The target is a YCII-related domain-containing protein.

Target sequence: MSYMCSIVKRQFNWHYEAMSLYMIEYTYDHSLESLIQSFRPAHRQFLRDLHSRGIVVASGFLRDRGENDALIILRANSAQDVFKILADDPFALQGFVETCKIREWVPTIGFGAEGFDTEFPFS

Starting nanobody (VHH) sequence: QLQLVESGGGLVQAGGSLRLSCTASGSTFVAGWFRQGPGKEREFVAYINLRGGSPYYADSVKGRFTISRDNAKNTLYLQMNSLKSEDTAVYYCAAKSLPTFQGKVWGKGTRVTVSS

Predicted structure:
């Protein structure tokens, strides 16, 4: 199998724009906490809409630093696609997000890991 | 890299007015004013999204301060009216140049002293 052929046909479902899971860590600008709180309903609705479409798998708070940041798990074709999907987040549009780390995530162990519609990446 | 330069700070009597300016070296999509009073943490004052919508203000300055923007000059203004002694602070401009998930760039600040 050629290098180009392997890339194009990575996994069984690539022809249907096979989706991967991505983890996204938001770090917020907490100097704007009052504004963040006022926009949180719109942000939550944005995430609920993506969840209803099967794009967002889970979203929740990160609380280990005494302030609430966020972790989002979603399905996308690439990290670039994740960025495009999240560009319409009210929090992104208002500039409340200070850092955004996007990493492909391949669940291997845990409740429901076998139910994820992703393929195991080559090592 | 985006750079921000504030100006317009100074000494002013209570009840007076002052206009601060912040000139950016490039395009911004959100920008705001923050301040740090003596012995206090930096706090939000005013914020504007250059894609539109109404400006946002801290409750302590609402009705007295007005944020505005001159897009042709890449300059953000803070009109401060009815100044009080508690408005004494170093005022900072902060902005983001792109809708990317990056931290704000900060100016060096301009000092405002309101005397009674």
């Amino acid at each position: 199998m050629s290098y180009m052929c392997s890339i194009v046909k990575r996994q069984f479902n690539w022809h249907y724009e096979a989706m991967s899971l991505y983890m996204i860590e938001y770090t917020y600008d907490h100097s704007l906490e009052s504004l963040i709180q006022s926009f949180r309903p719109a942000h939550r609705q944005f995430l609920r809409d993506l969840h209803s479409r099967g794009i967002v798998v889970a979203s929740g708070f990160l609380r280990d630093r005494g302030e609430n940041d966020a972790l989002i798990i979603l399905r996308a074709n690439s990290a670039q696609d994740v960025f495009k999907i999240l560009a319409d987040d009210p929090f992104a549009l208002q500039g409340f997000v200070e850092t955004c780390k996007i990493r492909e995530w391949v669940p291997t162990i845990g409740f429901g890991a076998e139910g994820f519609d992703t393929e195991f990446p080559f090592s | 890299q985006l750079q921000l330069v504030e100006s317009g700070g100074g000494l002013v009597q209570a009840g007076g007015s002052l206009r601060l300016s912040c000139t950016a070296s490039g395009s911004t999509f959100v920008a705001g004013w923050f301040r740090q009073g003596p012995g206090k943490e930096r706090e939000f004052v005013a914020y504007i999204n250059l894609r539109g919508g109404s400006p946002y203000y801290a409750d302590s300055v609402k009705g007295r301060f007005t944020i505005s923007r001159d897009n042709a000059k890449n300059t953000l203004y803070l009109q401060m009216n009815s100044l009080k002694s508690e408005d004494t602070a170093v005022y900072y401009c902060a902005a983001k140049s792109l809708p990317t998930f990056q931290g704000k760039v900060w100016g060096k600040g301009t000092r405002v002293t309101v005397s009674s």

All structures and binding effects described here are inferred by computation, not observed in experiments.

The predicted outcome of the binder mutations Asn49→Leu, Lys96→Thr, Phe101→His and Lys104→Thr is a loss of binding to the target. In the starting design, our baseline, Asn49 and Lys96 hydrogen-bond to the backbone of target Leu93 and Gly95, respectively. Phe101 rests against target Val97, Thr99 and Cys100, and Lys104 forms a salt bridge with target Asp29. The variant cannot be placed reliably on the target, so any of these four positions could be responsible.

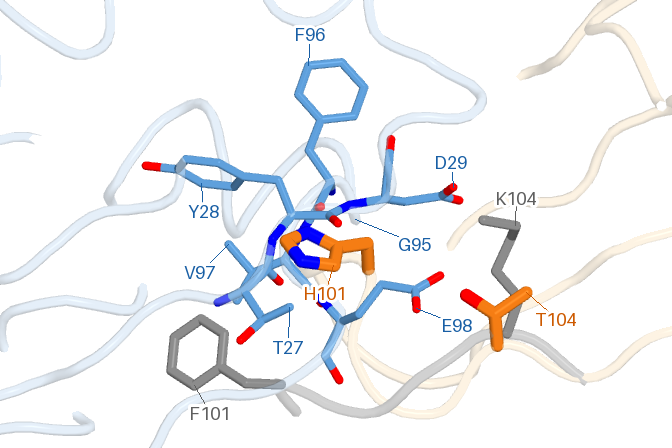
Phe101→His and Lys104→Thr overlaid on the baseline pose, with old side chains gray, new ones orange and target residues, including Asp29 and Val97, blue. Each close-up shows one of several predicted models, with close polar atoms joined by dashes; the description keeps to bonds found in a majority of the models.

Engineered into the baseline, Arg51→Gln, Thr100→Val and Gly103→Asp are predicted to loosen binding. Binder Arg51 and Thr100 have no stable contacts to lose, while Gly103 just grazes target Glu98. No dependable model of the new complex emerges, but an aspartate beside that glutamate would plausibly be repelled.

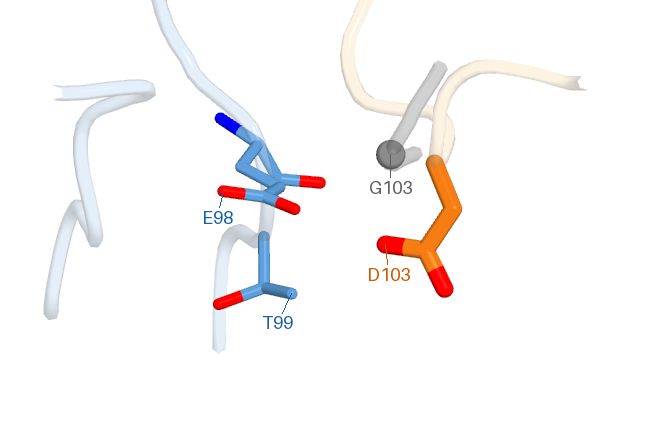
Gly103→Asp beside target Glu98 and Thr99.

Modelled binding under Phe29→Asp, Tyr47→Phe, Arg51→Tyr and Phe101→Leu is impaired. Binder Tyr47 lies against target Leu32, Leu35 and Phe96 and hydrogen-bonds to the backbone of Gln94. Phenylalanine lacks the hydroxyl for that bond, and binder positions 29 and 101 both lose rings near the target. Each is a possible cost, though the variant's placement is too uncertain to tell.

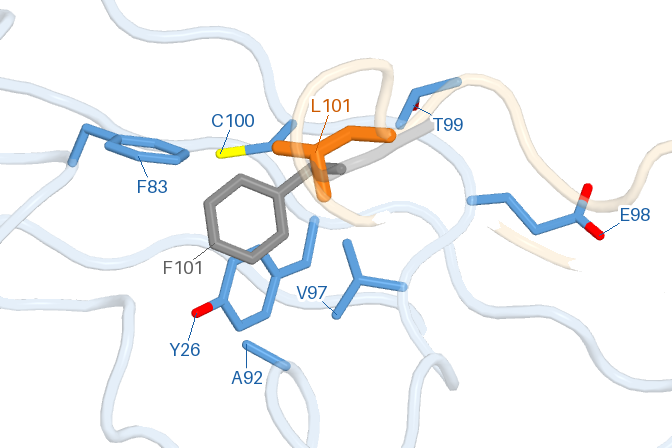
Phe101→Leu overlaid on the baseline pose, near target Phe83, Val97 and Cys100.

The computed outcome of Pro99→Val alone is a loss of binding. Binder Pro99 makes no lasting contact with the target, and the variant has no clear pose, so contacts do not explain the result. Proline restricts the backbone and may help shape the binding loop in this particular sequence.

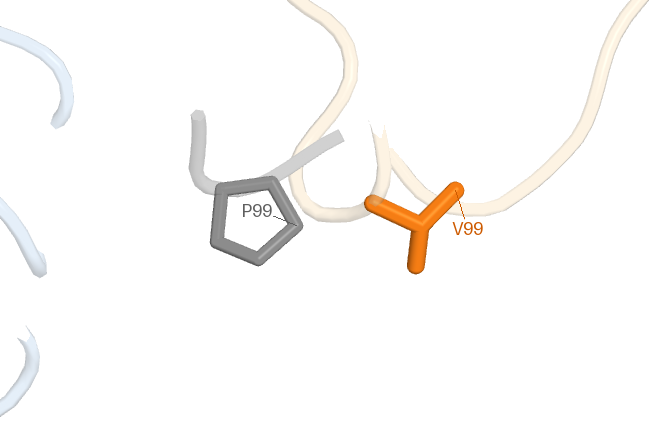
Pro99→Val overlaid on the baseline pose, with no target residue close enough to draw.

Introduced together, Tyr47→Thr, Arg51→Ser, Tyr56→Leu and Lys104→Arg weaken predicted binding. Between them, the two binder tyrosines cover a hydrophobic patch of target Leu32, Leu35, Phe39 and Phe96. Smaller side chains probably cover it less well, although there is no trustworthy pose to confirm this. The starting design remains the baseline.

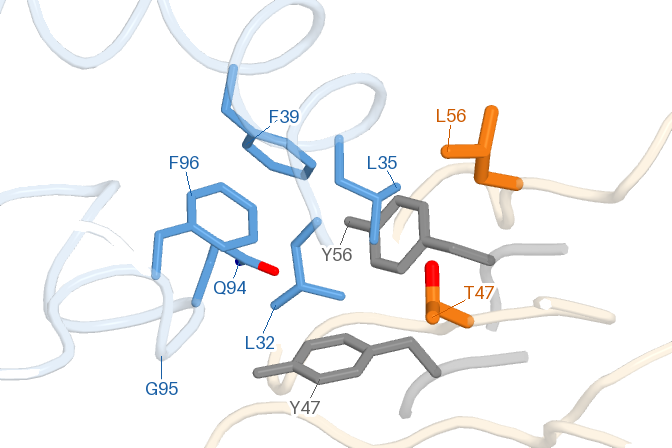
Tyr47→Thr and Tyr56→Leu facing target Leu32, Leu35, Phe39 and Phe96.

Predicted binding under Gly103→Arg is greatly improved. Where glycine hardly reaches target Glu98, arginine lies along it and forms a salt bridge. Nearby, binder Thr100 now meets target Ala92, and binder Gln102 gains a backbone-to-backbone hydrogen bond with Glu98. Because this mutation comes alone, it earns the credit: a long, positive side chain seems to pair with the acid and settle the surrounding loop. This variant becomes the baseline.

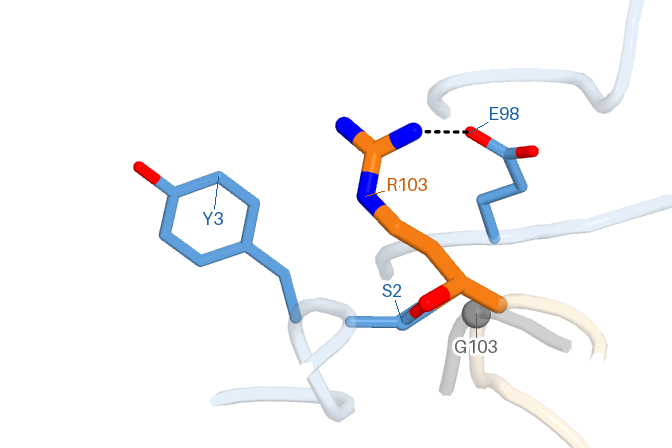
Gly103→Arg with target Ser2, Tyr3 and Glu98.

The expected outcome of Gly52→Leu, Ser54→Glu, Thr100→Leu and Gln102→Thr is a gain in binding. Binder Leu100 reaches target Phe83 and Ala87 as well as Ala92, and Thr102 keeps the backbone bond to target Glu98. Binder Leu52 only brushes target Gln94, and Glu54 finds no regular partner. Packing is lost between binder Val30 and target Gln94, and between binder Lys96 and target Gly95. The wider hydrophobic contact of Leu100 is a plausible source of the gain, but this step does not isolate it. All four mutations are carried forward.

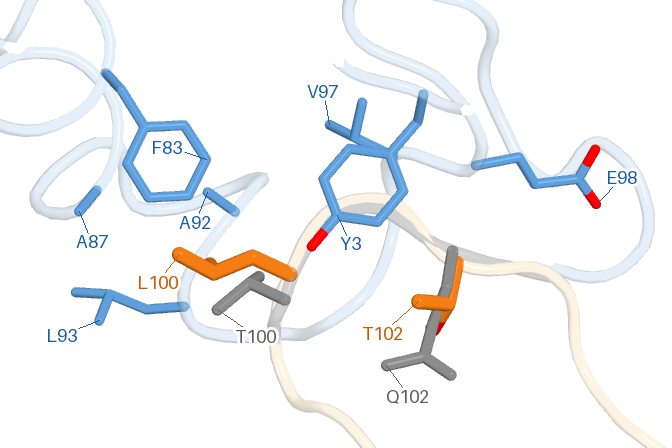
Thr100→Leu and Gln102→Thr with target Phe83, Ala87, Ala92 and Glu98.

Built into this baseline, Val30→Gln, Leu100→Ile and Arg103→Tyr sharply loosen modelled binding. Tyrosine cannot replace the arginine's salt bridge to target Glu98, and isoleucine, which branches closer to the backbone, may fit the leucine's site poorly. Without a reliable pose, both explanations remain inferences.

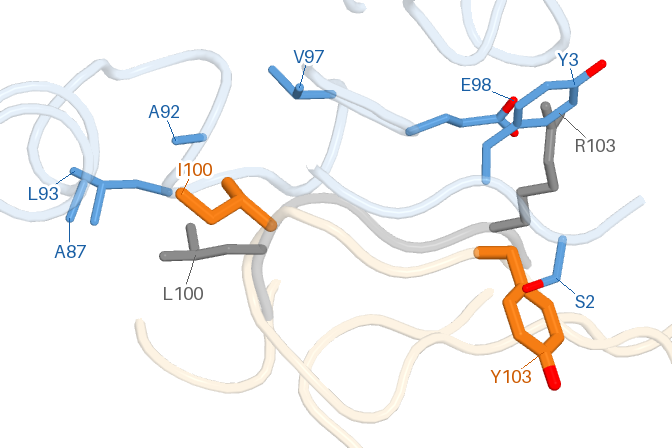
Leu100→Ile and Arg103→Tyr near target Ala87, Ala92 and Glu98.

Computed binding under Thr28→Asp, Leu100→Pro and Thr102→Gln is impaired. Binder position 28 stays out of the interface, and either residue at 102 makes the backbone bond to target Glu98. Proline, however, gives up target Phe83 and Ala87 and only skims Ala92, making lost hydrophobic packing the likeliest cause.

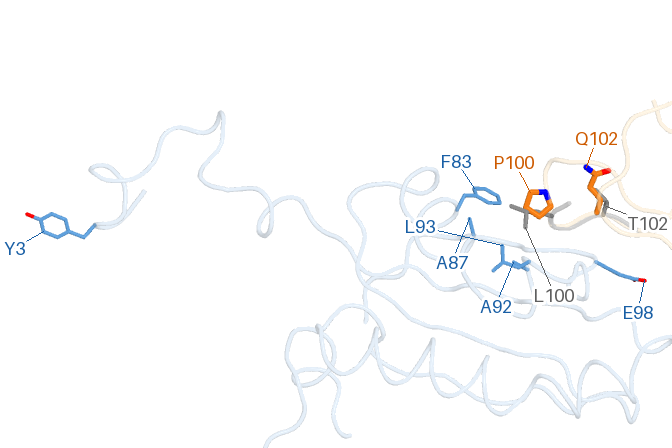
Leu100→Pro and Thr102→Gln with target Phe83, Ala87, Ala92 and Glu98.

The predicted outcome of Leu100→Phe is a loss of binding. The ring keeps target Ala92 but trades Phe83 and Ala87 for Val97 and Cys100. Meanwhile, binder Phe101 loses its packing against target Ala92 and Val97, and binder Asn49 loses a hydrogen bond to target Gln94. The adjacent rings appear to compete for one surface, a reminder to check the neighbours when enlarging a side chain.

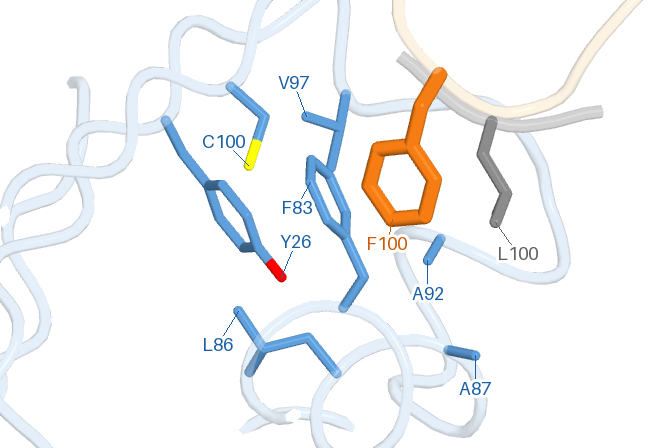
Leu100→Phe among target Phe83, Ala87, Ala92, Val97 and Cys100.

Engineered into the baseline, Pro99→Glu, Phe101→Gly, Thr102→Gly and Lys104→Ala are expected to loosen binding greatly. The glycines keep their backbone bonds to target Val97 and Glu98, but the ring's packing against target Phe83, Ala92, Val97 and Cys100 disappears. Alanine forfeits the salt bridge to target Asp29 and a hydrogen bond to Ser31. The loop finds new contacts with target Met1, Ser2, Met4 and Tyr26, which apparently do not compensate.

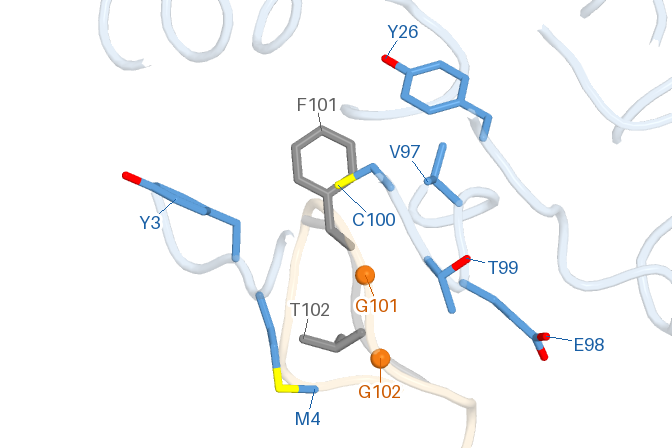
Phe101→Gly and Thr102→Gly beside target Val97, Glu98 and Cys100.

Modelled binding under Pro55→Thr, Leu98→Thr and Pro99→Val is improved. None of the new side chains holds a contact with the target, but binder Glu54 gains a hydrogen bond to target Gln94, suggesting an indirect effect on loop shape. Pro99→Val was unfavorable alone in the starting design, so either its effect depends on context or its companions outweigh it. All three mutations join the baseline.

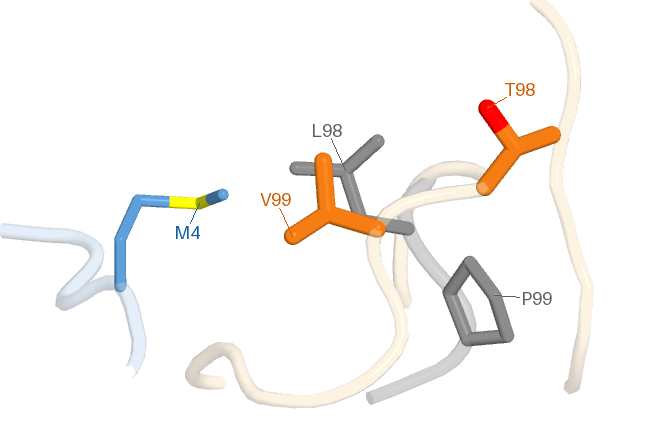
Pro99→Val and Leu98→Thr near target Met4, with the old binder overlaid on the new pose.

The computed outcome of Tyr47→Phe, Asn49→Ser, Leu52→Asn and Arg103→Ser is a large loss of binding. These mutations remove the hydroxyl directed at the backbone of target Gln94, shorten the side chain that bonds to target Leu93 and Gln94, and take away the charge facing Glu98. The variant's pose is unresolved, but several polar links are probably lost at once.

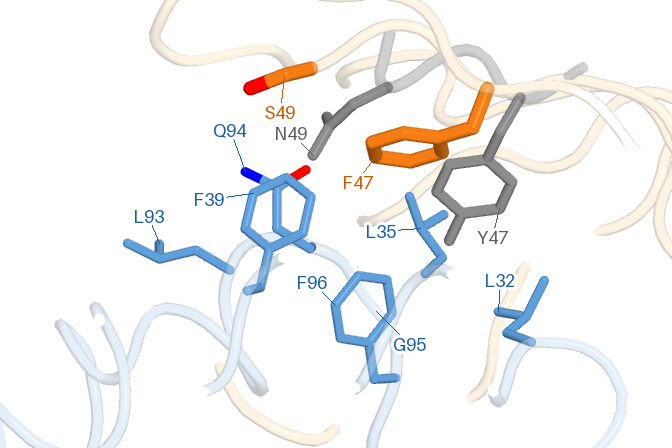
Tyr47→Phe and Asn49→Ser with target Leu35, Leu93, Gln94 and Phe96.

Placed in the baseline, Asn49→Val, Tyr56→Leu and Lys104→His greatly weaken predicted binding. Neither valine nor leucine can make the side-chain hydrogen bonds that their predecessors offer target Gln94. Histidine, shorter than lysine and mostly neutral, is likely a poorer partner for target Asp29. No credible complex is available to separate these effects.

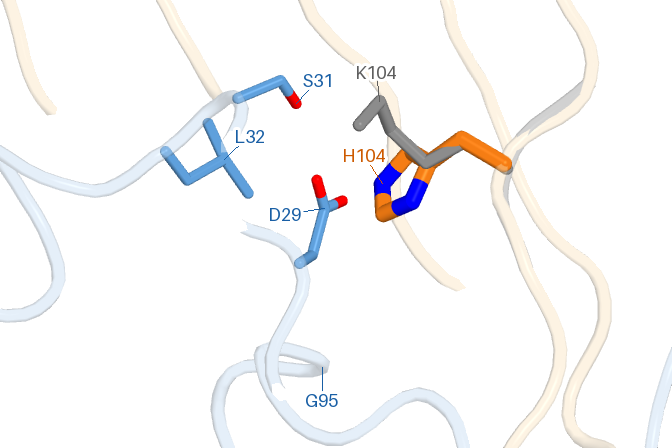
Lys104→His overlaid on the baseline pose, near target Asp29 and Ser31.

Expected binding under Leu100→Ile, Thr102→Arg, Arg103→Asn and Lys104→Asn is severely impaired. The asparagines remove the positive partners of target Glu98 and Asp29. The new arginine at binder position 102 does not rescue the design, which suggests that the placement of a charge matters, although the variant's own contacts are uncertain.

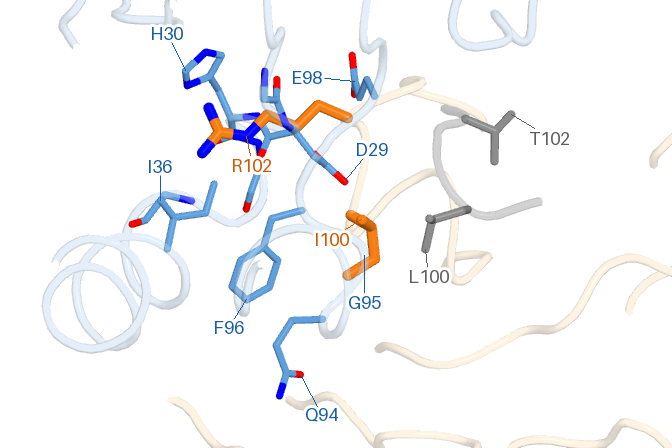
Leu100→Ile and Thr102→Arg overlaid on the baseline pose, with target Asp29, Phe96 and Glu98.

The modelled outcome of Thr102→Pro is a loss of binding. Glutamine, threonine and glycine at this binder position all make the backbone bond to target Glu98. Proline loses it, presumably because it has no amide hydrogen, and only lightly touches target Met4. Binder Arg103 also parts from Glu98, while binder Lys96 exchanges its bond to target Val97 for a salt bridge with Asp29.

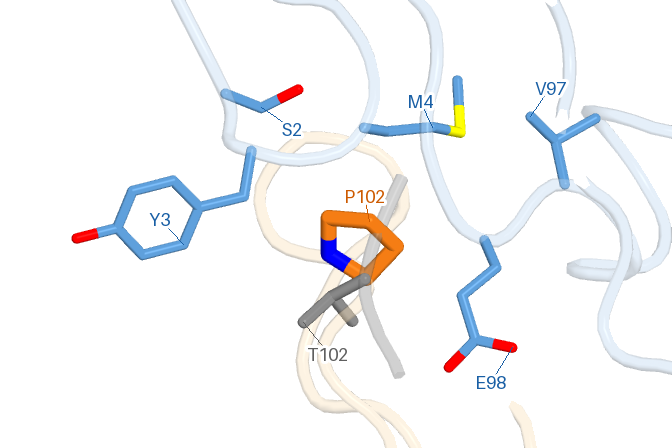
Thr102→Pro near target Met4, Val97 and Glu98.

Introduced into the baseline, Phe29→Leu, Tyr56→Phe and Arg103→Tyr sharply loosen computed binding. The binder shifts on the target, and its Leu29 lacks the old contact with target Gly95. Binder Phe56 still covers target Leu35 and Phe39 but makes no bond to Gln94, and binder Tyr103 leans on target Glu98 and Thr99 without a salt bridge. Packing alone seems a poor substitute for these polar links.

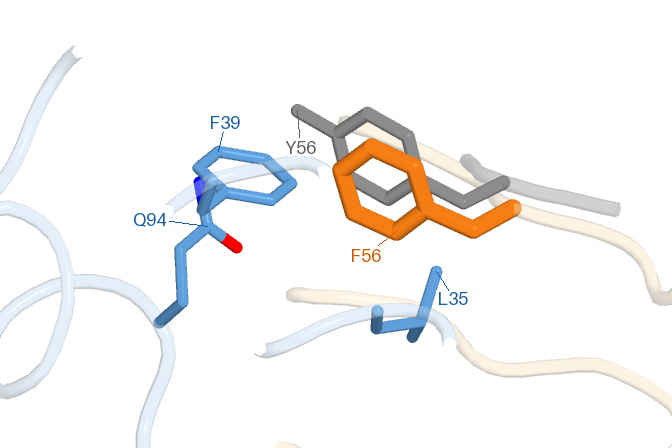
Tyr56→Phe with target Leu35, Phe39 and Gln94.

Predicted binding under Tyr47→Arg, Asn49→Ser, Leu100→Phe and Phe101→Arg is severely impaired. Two binder rings that sit on hydrophobic target surfaces become charged side chains, which are costly to bury, and Leu100→Phe has already fared poorly alone. These are likely causes, though the variant has no well-defined pose.

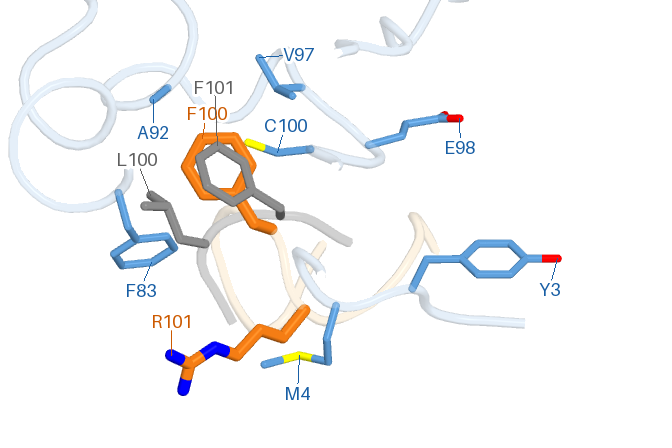
Leu100→Phe and Phe101→Arg overlaid on the baseline pose, near target Phe83, Ala92, Val97 and Cys100.

The best design overall carries Gly52→Leu, Ser54→Glu, Pro55→Thr, Leu98→Thr, Pro99→Val, Thr100→Leu, Gln102→Thr and Gly103→Arg. It is predicted to bind far better than the start, with moderate confidence in the modelled interface.

Its sequence: QLQLVESGGGLVQAGGSLRLSCTASGSTFVAGWFRQGPGKEREFVAYINLRLGETYYADSVKGRFTISRDNAKNTLYLQMNSLKSEDTAVYYCAAKSTVLFTRKVWGKGTRVTVSS

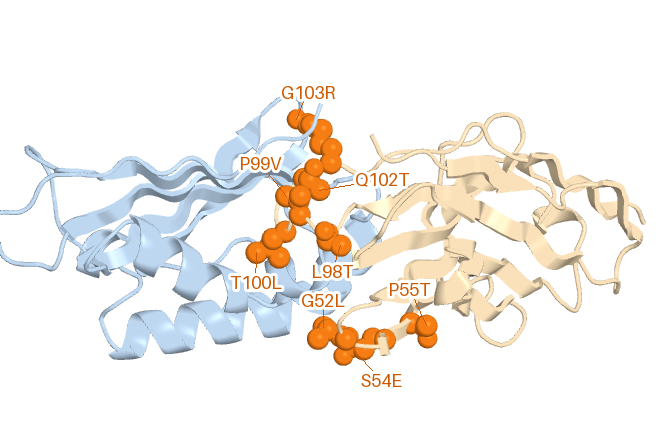
The whole final complex, with the target pale blue, the binder pale orange and side chains that differ from the start as orange spheres.

Against this target, the predictions favor a binder that meets two acids with positive charges and covers two hydrophobic patches. Binder Arg103, the one gain traced to a single mutation, pairs with target Glu98, and binder Lys104 pairs with target Asp29. Leucine at binder position 100 and phenylalanine at 101 share the patch around target Phe83, Ala87, Ala92 and Val97. Binder Phe34, Phe44, Tyr47 and Tyr56 cover the patch around target Leu32 and Leu35.

The predictions also favor keeping the hydrogen bonds from binder Tyr47, Asn49, Glu54, Tyr56 and Lys96 to the target stretch from Leu93 to Val97, although these positions were only changed in groups. They disfavor proline at binder position 102 and phenylalanine at 100. Less directly, they argue against removing the ring at 101, the hydroxyls at 47 and 56, or the positive charges at 103 and 104.